# Editing a minibinder against a cadherin-like beta sandwich protein

The starting design is a 91-residue minibinder that lays its third strand alongside a strand of its target, a cadherin-like beta sandwich domain-containing protein. All structures and outcomes here are computed predictions, untested by experiment.

Target: MTDLMVKKPADVLDYDVDFARWLPSPDRLSGATSTIANSTAVVDRTEYTDTNAKVWVSGGALGETATVTVTVTTQEGRTKQFVFNLKIKECH

Starting design: SNYFTITIIEDENGDTVEVDVEVEDEELLEEIKQLAQALAAAMRGKSKAEMDRVLDEAEASGAFSRVLPIITTRLDDGKTYYIFIMENNNQ

Binder I70 and T72 pair backbone to backbone with target D18 and D16. Alongside, binder P69, I71 and T73 cover a hydrophobic patch that includes target M5, V17 and F82. The fourth strand lies against target M5 and V6, and the second helix offers acidic side chains to target R21. Each mutant is built from, and compared with, the best design so far, called the template.

## D52E, R66K and Y81H

Binder D52 hydrogen-bonds through its backbone to target R21, R66 grazes target W22, and Y81 rests on target V6.

Together the edits bring a large predicted gain, and this mutant becomes the template. E52 forms a salt bridge with target R21 despite nearing the like-charged D18, K66 has no lasting contact, and H81 lies on target M5. The longer acid may reach the arginine better, but no single edit can be credited.

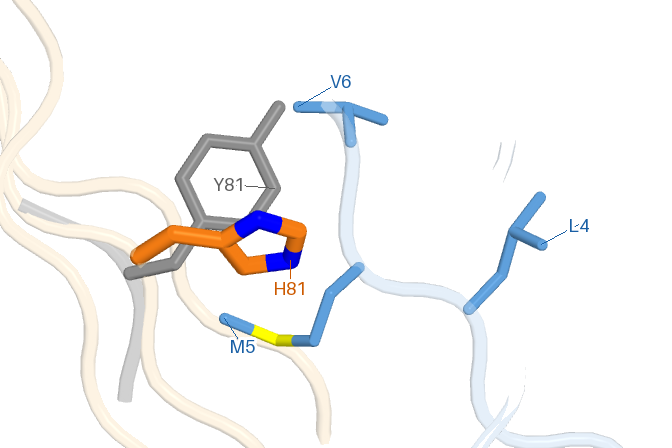
Y81H near target L4, M5 and V6, with the old side chain gray, the new one orange and target residues blue. The close-ups each come from a single predicted structure, whose polar contacts are dashed; the description keeps to bonds found in a majority of the models.

## P69R, I70S and L75K

In the template, P69 sits against target F19, K80 and F82, I70 pairs with target D18, and L75 touches target V6 and H92.

This mutant is predicted to impair binding severely and is dropped. It cannot be placed reliably on the target. Arginine may be repelled by target K80, and serine may support the strand less well than isoleucine.

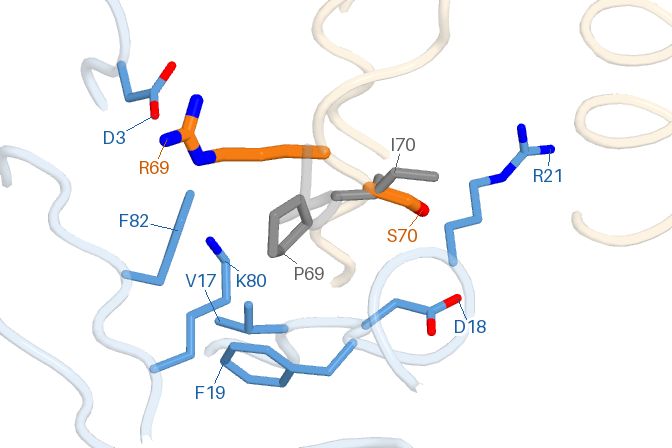
P69R and I70S near target D18, F19, K80 and F82.

## T72D

Binder T72, in the third strand, pairs its backbone with target D16.

The predicted loss is large, so the template stays. No dependable binding arrangement emerges. Aspartate favors strands less than threonine does and would put negative charge beside target D16, either of which could undo the pairing.

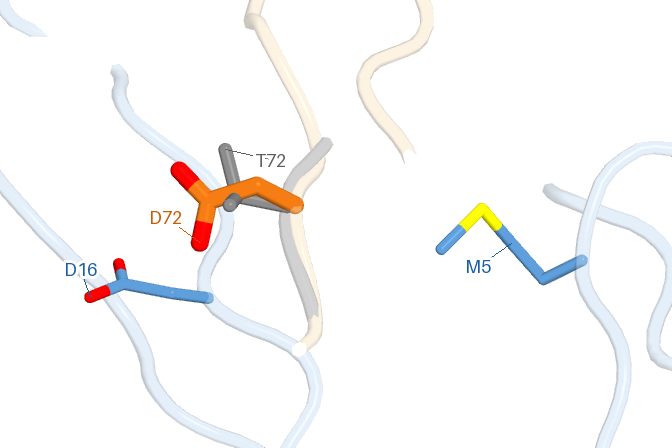
T72D with target M5 and D16.

## P69F, T73K and L75N

Binder P69 and L75 have the contacts just described. T73 lies against target M5 and Y15 and hydrogen-bonds to the backbone of target D14.

The combination is predicted to destabilize the complex greatly and is discarded. Its placement is uncertain. Phenylalanine may be too bulky here, or lysine may poorly replace a threonine that serves both polar and nonpolar neighbors.

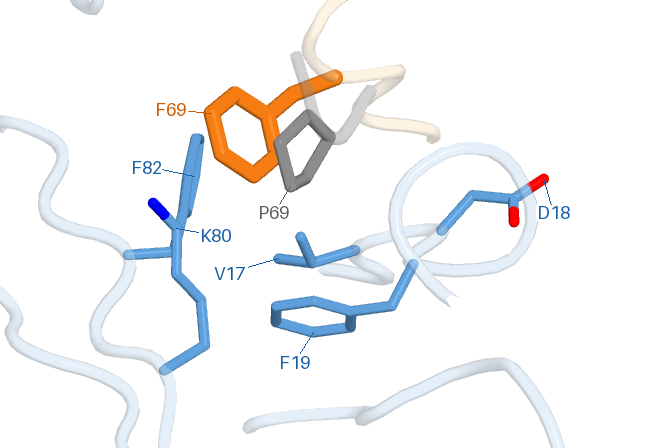
P69F among target V17, F19, K80 and F82.

## P69N, L75D and D76S

These edits replace the proline against target F19 and F82, the leucine on target V6, and an aspartate close to the like-charged target D11.

The mutant is predicted to improve binding, and all three edits carry forward. N69 hydrogen-bonds to the backbone of target D18 while touching F82, D75 only brushes target L13, and S76 hydrogen-bonds to target D11. Binder D77 gains a salt bridge to target K8, while binder K48 loses its bridge to target D18. Relieved repulsion and new hydrogen bonds may both contribute.

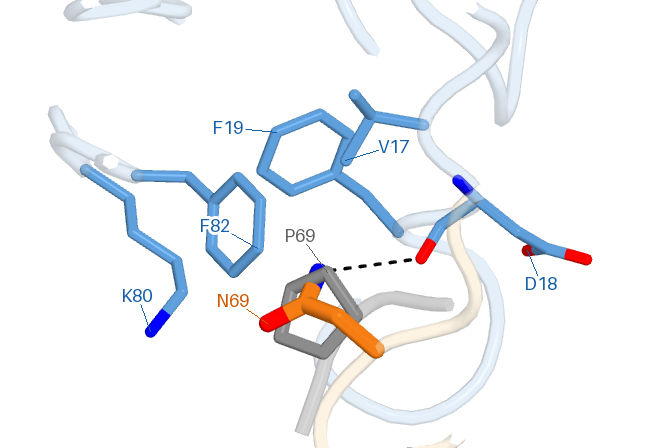
P69N with target D18, F19, K80 and F82.

## H81Q

Binder H81, on the fourth strand, leans on target M5.

Glutamine is predicted to stabilize the complex and joins the template. Q81 touches target M5 and V6 and hydrogen-bonds to the V6 backbone, suggesting that its flexible amide suits this strand edge. Among other adjustments, binder N69 gains a hydrogen bond to target K80, and I71 trades target F84 for V17.

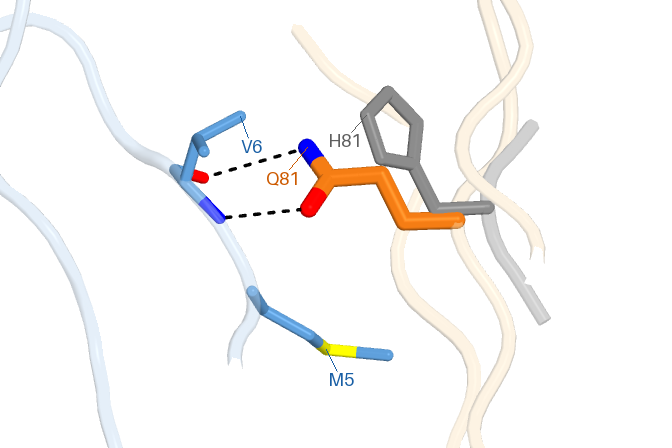
H81Q beside target M5 and V6.

## K66R

Binder K66 hydrogen-bonds to the backbone of target R21 and rests against W22.

Predicted binding is essentially unchanged, and the template keeps lysine. R66 only skims those residues, so the lysine's contacts probably add little.

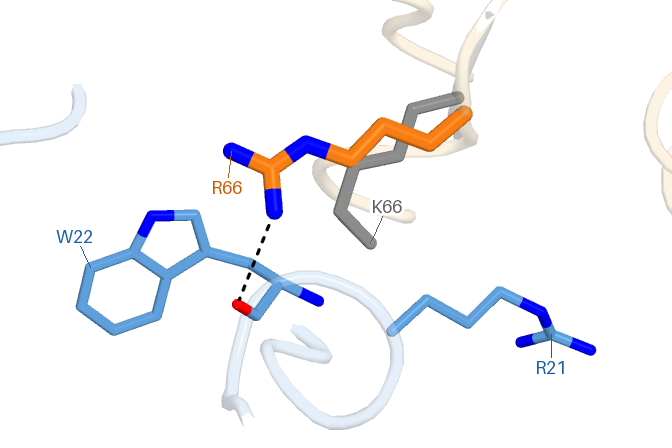
K66R beside target R21 and W22.

## L68V, I71H and S76D

Binder L68 lightly contacts target D18, W22 and K80. I71 nestles against target M5, V17 and F82, and S76 hydrogen-bonds to target D11.

A large predicted loss follows, leaving the template as it is. The mutant has no trustworthy placement. Polar histidine in the hydrophobic patch is a plausible cause, especially as earlier templates accommodate D76, but the edits are not tested separately.

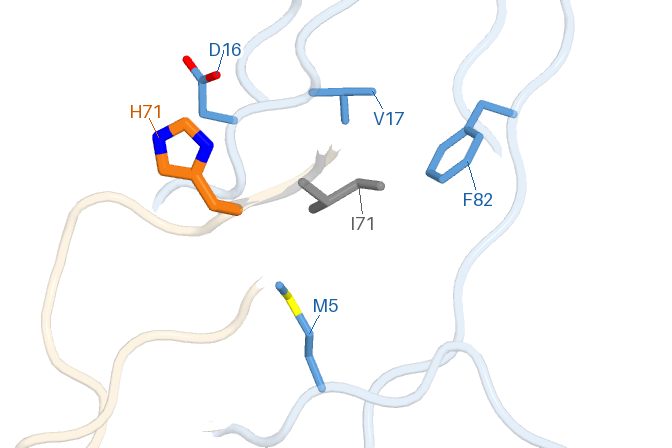
I71H laid onto the template's pose, with target M5, V17 and F82.

## I70M

Binder I70 pairs with target D18 through its backbone.

Methionine is predicted to impair binding and is not kept. The pairing survives and M70 adds contact with target D18, while binder N69 loses its hydrogen bond to target K80. Beta-branched isoleucine may hold the strand in shape better than flexible methionine.

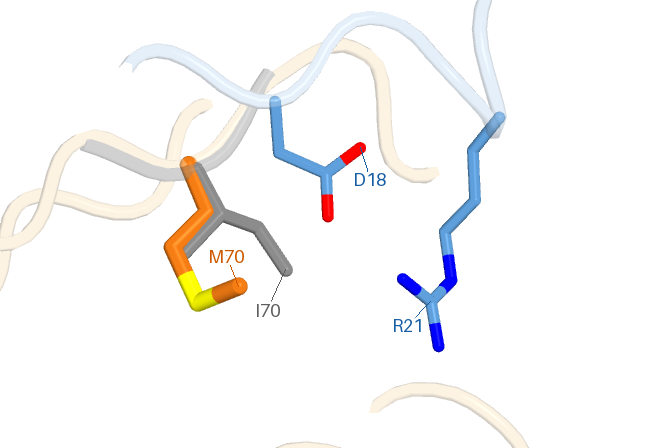
I70M with target D18 and R21.

## N69I

Binder N69 hydrogen-bonds to target K80 and the D18 backbone, and touches target F19 and F82.

The prediction shows neither gain nor loss, so asparagine stays. I69 keeps the aromatic contacts without the hydrogen bonds. Those bonds appear dispensable, or nonpolar packing compensates for them.

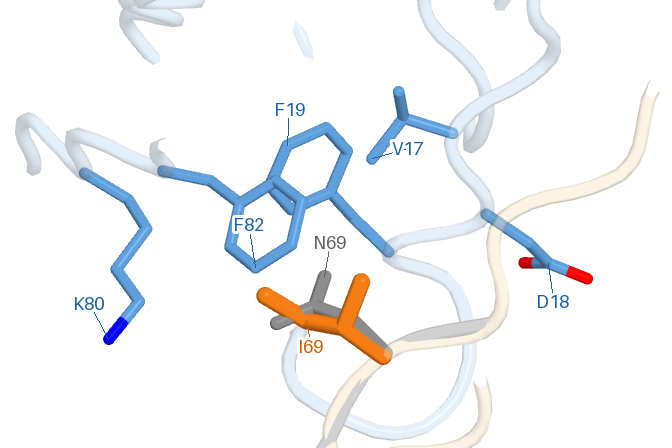
N69I with target D18, F19, K80 and F82.

## E12Y

Binder E12 lies in a loop with no persistent target contact.

Tyrosine is predicted to destabilize the complex sharply and is rejected. Y12 also stays clear of the target, although binder Q81 loses its packing against target M5 and V6. The local contacts do not explain this result.

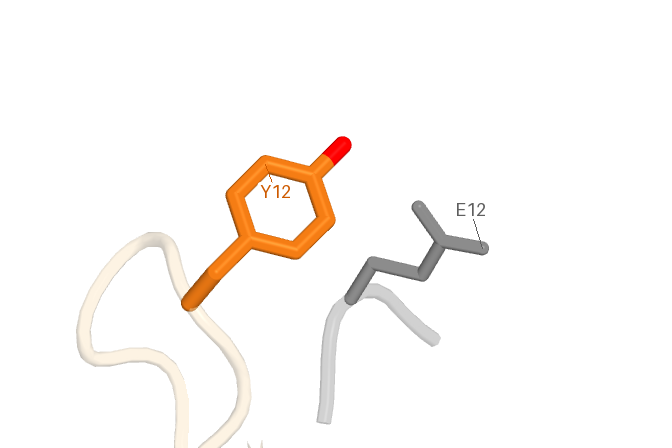
E12Y with the old binder laid onto the new pose and no target residue near enough to draw.

## I9F, D56F and Q81N

Binder I9, on the first strand, grazes target L4 and V6. D56, on the second helix, forms a salt bridge with target R21, and Q81 engages target M5 and V6.

The template stands, because the predicted loss is large. None of the new side chains holds a contact, and the binder shifts, with E59 replacing E52 in bridging to target R21. Asparagine may be too short to reach target V6, and removing the acid at 56 may add to the cost.

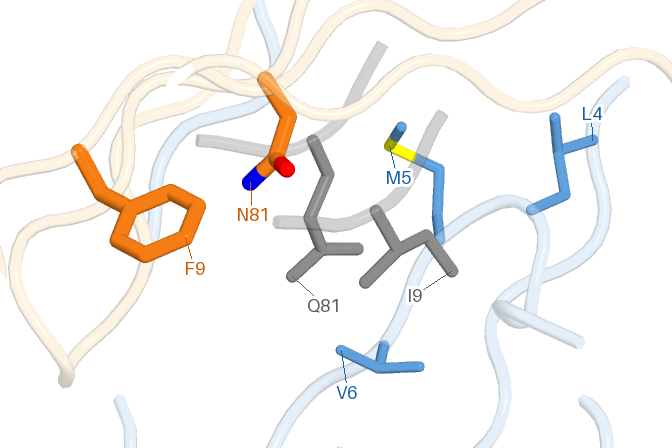
Q81N and I9F with target L4, M5 and V6.

## I9F, T73I and Y82K

Binder I9 and Y82 make glancing contacts, with target L4 and V6 and with M5 respectively. T73 touches target M5 and Y15 and hydrogen-bonds to the D14 backbone.

These edits are predicted to impair binding greatly, and none is kept. I73 retains the packing but loses the hydrogen bond, while F9 and K82 make no stable contact. The binder shifts, and E52 again leaves target R21. The missing hydroxyl may matter, as may I9F, which both shifted mutants share.

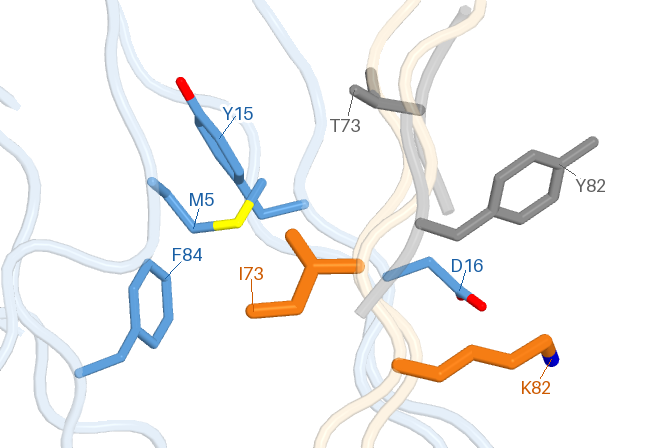
T73I and Y82K near target M5, Y15 and D16, with the old binder laid onto the new pose.

## E12K

This edit reverses the charge of binder E12, the loop residue without a steady partner.

Binding is predicted to stay about level, and glutamate remains. K12 finds no partner either, which argues that losing the negative charge does not explain the tyrosine result.

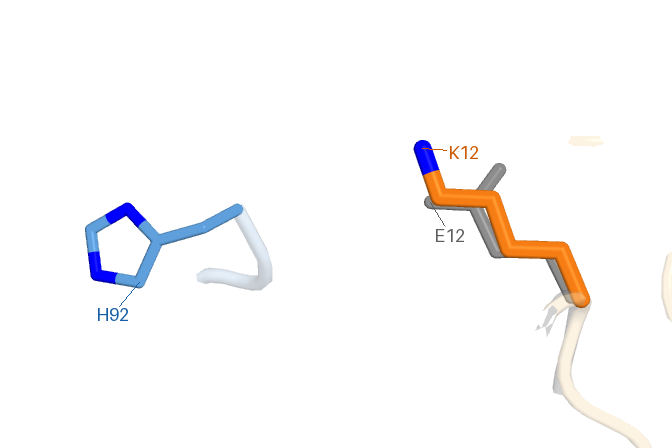
E12K with target H92.

## D56W

Binder D56 shares target R21 with E52, each through a salt bridge.

The edit gives a predicted loss and is set aside. W56 lies against target R21, E52 loses its bridge, and binder E59 forms one instead. An aromatic face seems a poorer partner for this arginine than the acid it replaces.

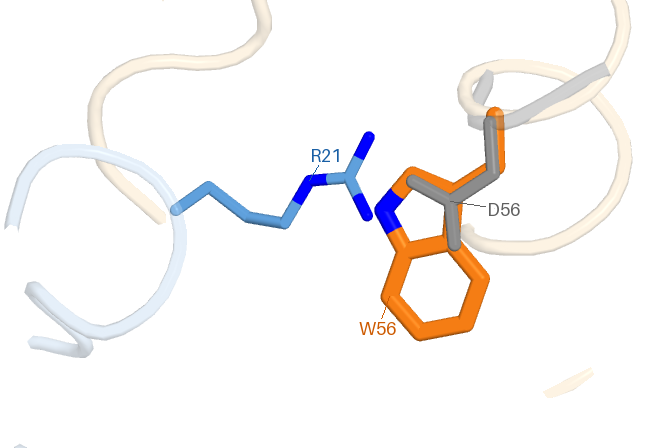
D56W beside target R21.

## N13D, N69I and Q81Y

Binder N13 sits in a loop without regular target contact. N69 hydrogen-bonds to target D18 and K80, and Q81 to the target V6 backbone.

This mutant is predicted to destabilize the complex and is not adopted. D13 stays free, I69 touches target F19 and F82, and Y81 contacts target M5, V6 and H92 without the hydrogen bond. Since N69I alone is neutral, that missing bond is a reasonable suspect, though N13D cannot be excluded.

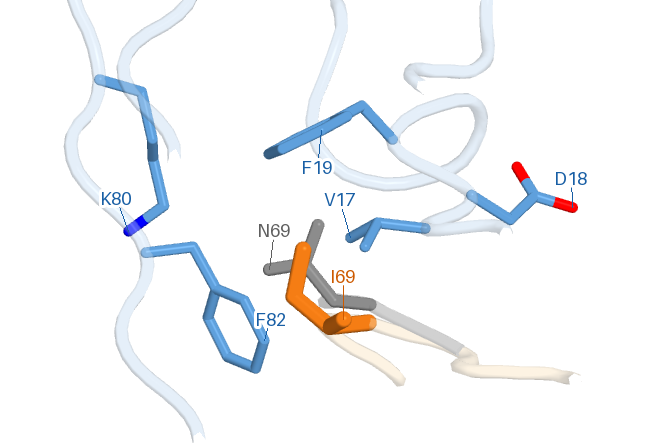
N69I among target V17, F19, K80 and F82.

## The final design

The best design is the template established by H81Q. It carries D52E, R66K, P69N, L75D, D76S and Y81Q, a large predicted gain over the start, and its interface is modelled with confidence.

Final design: SNYFTITIIEDENGDTVEVDVEVEDEELLEEIKQLAQALAAAMRGKSKAEMERVLDEAEASGAFSKVLNIITTRDSDGKTQYIFIMENNNQ

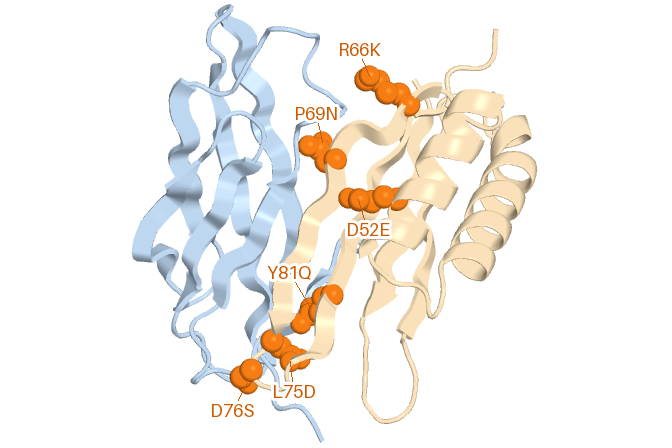
The final complex, with the target pale blue, the binder pale orange and side chains that differ from the start as orange spheres.

## What this target wants

The predictions favor a binder strand paired with target D16 and D18, with beta-branched I70 and T72 along it. They favor nonpolar I71 over target M5, V17 and F82, and T73 both packing and hydrogen-bonding, although these two positions are changed only alongside others. Position 69 accepts asparagine or isoleucine.

Around that strand, the favored design has glutamine at 81 reaching the target V6 backbone, acids at 52 and 56 facing target R21, and neutral serine at 76 beside target D11. Lysine and arginine serve about equally at 66.

The predictions disfavor aspartate at 72, methionine at 70, tryptophan at 56 and, for unclear reasons, tyrosine at 12. Combined edits also cast doubt on arginine or phenylalanine at 69, histidine at 71, phenylalanine at 9 and any tested replacement for T73.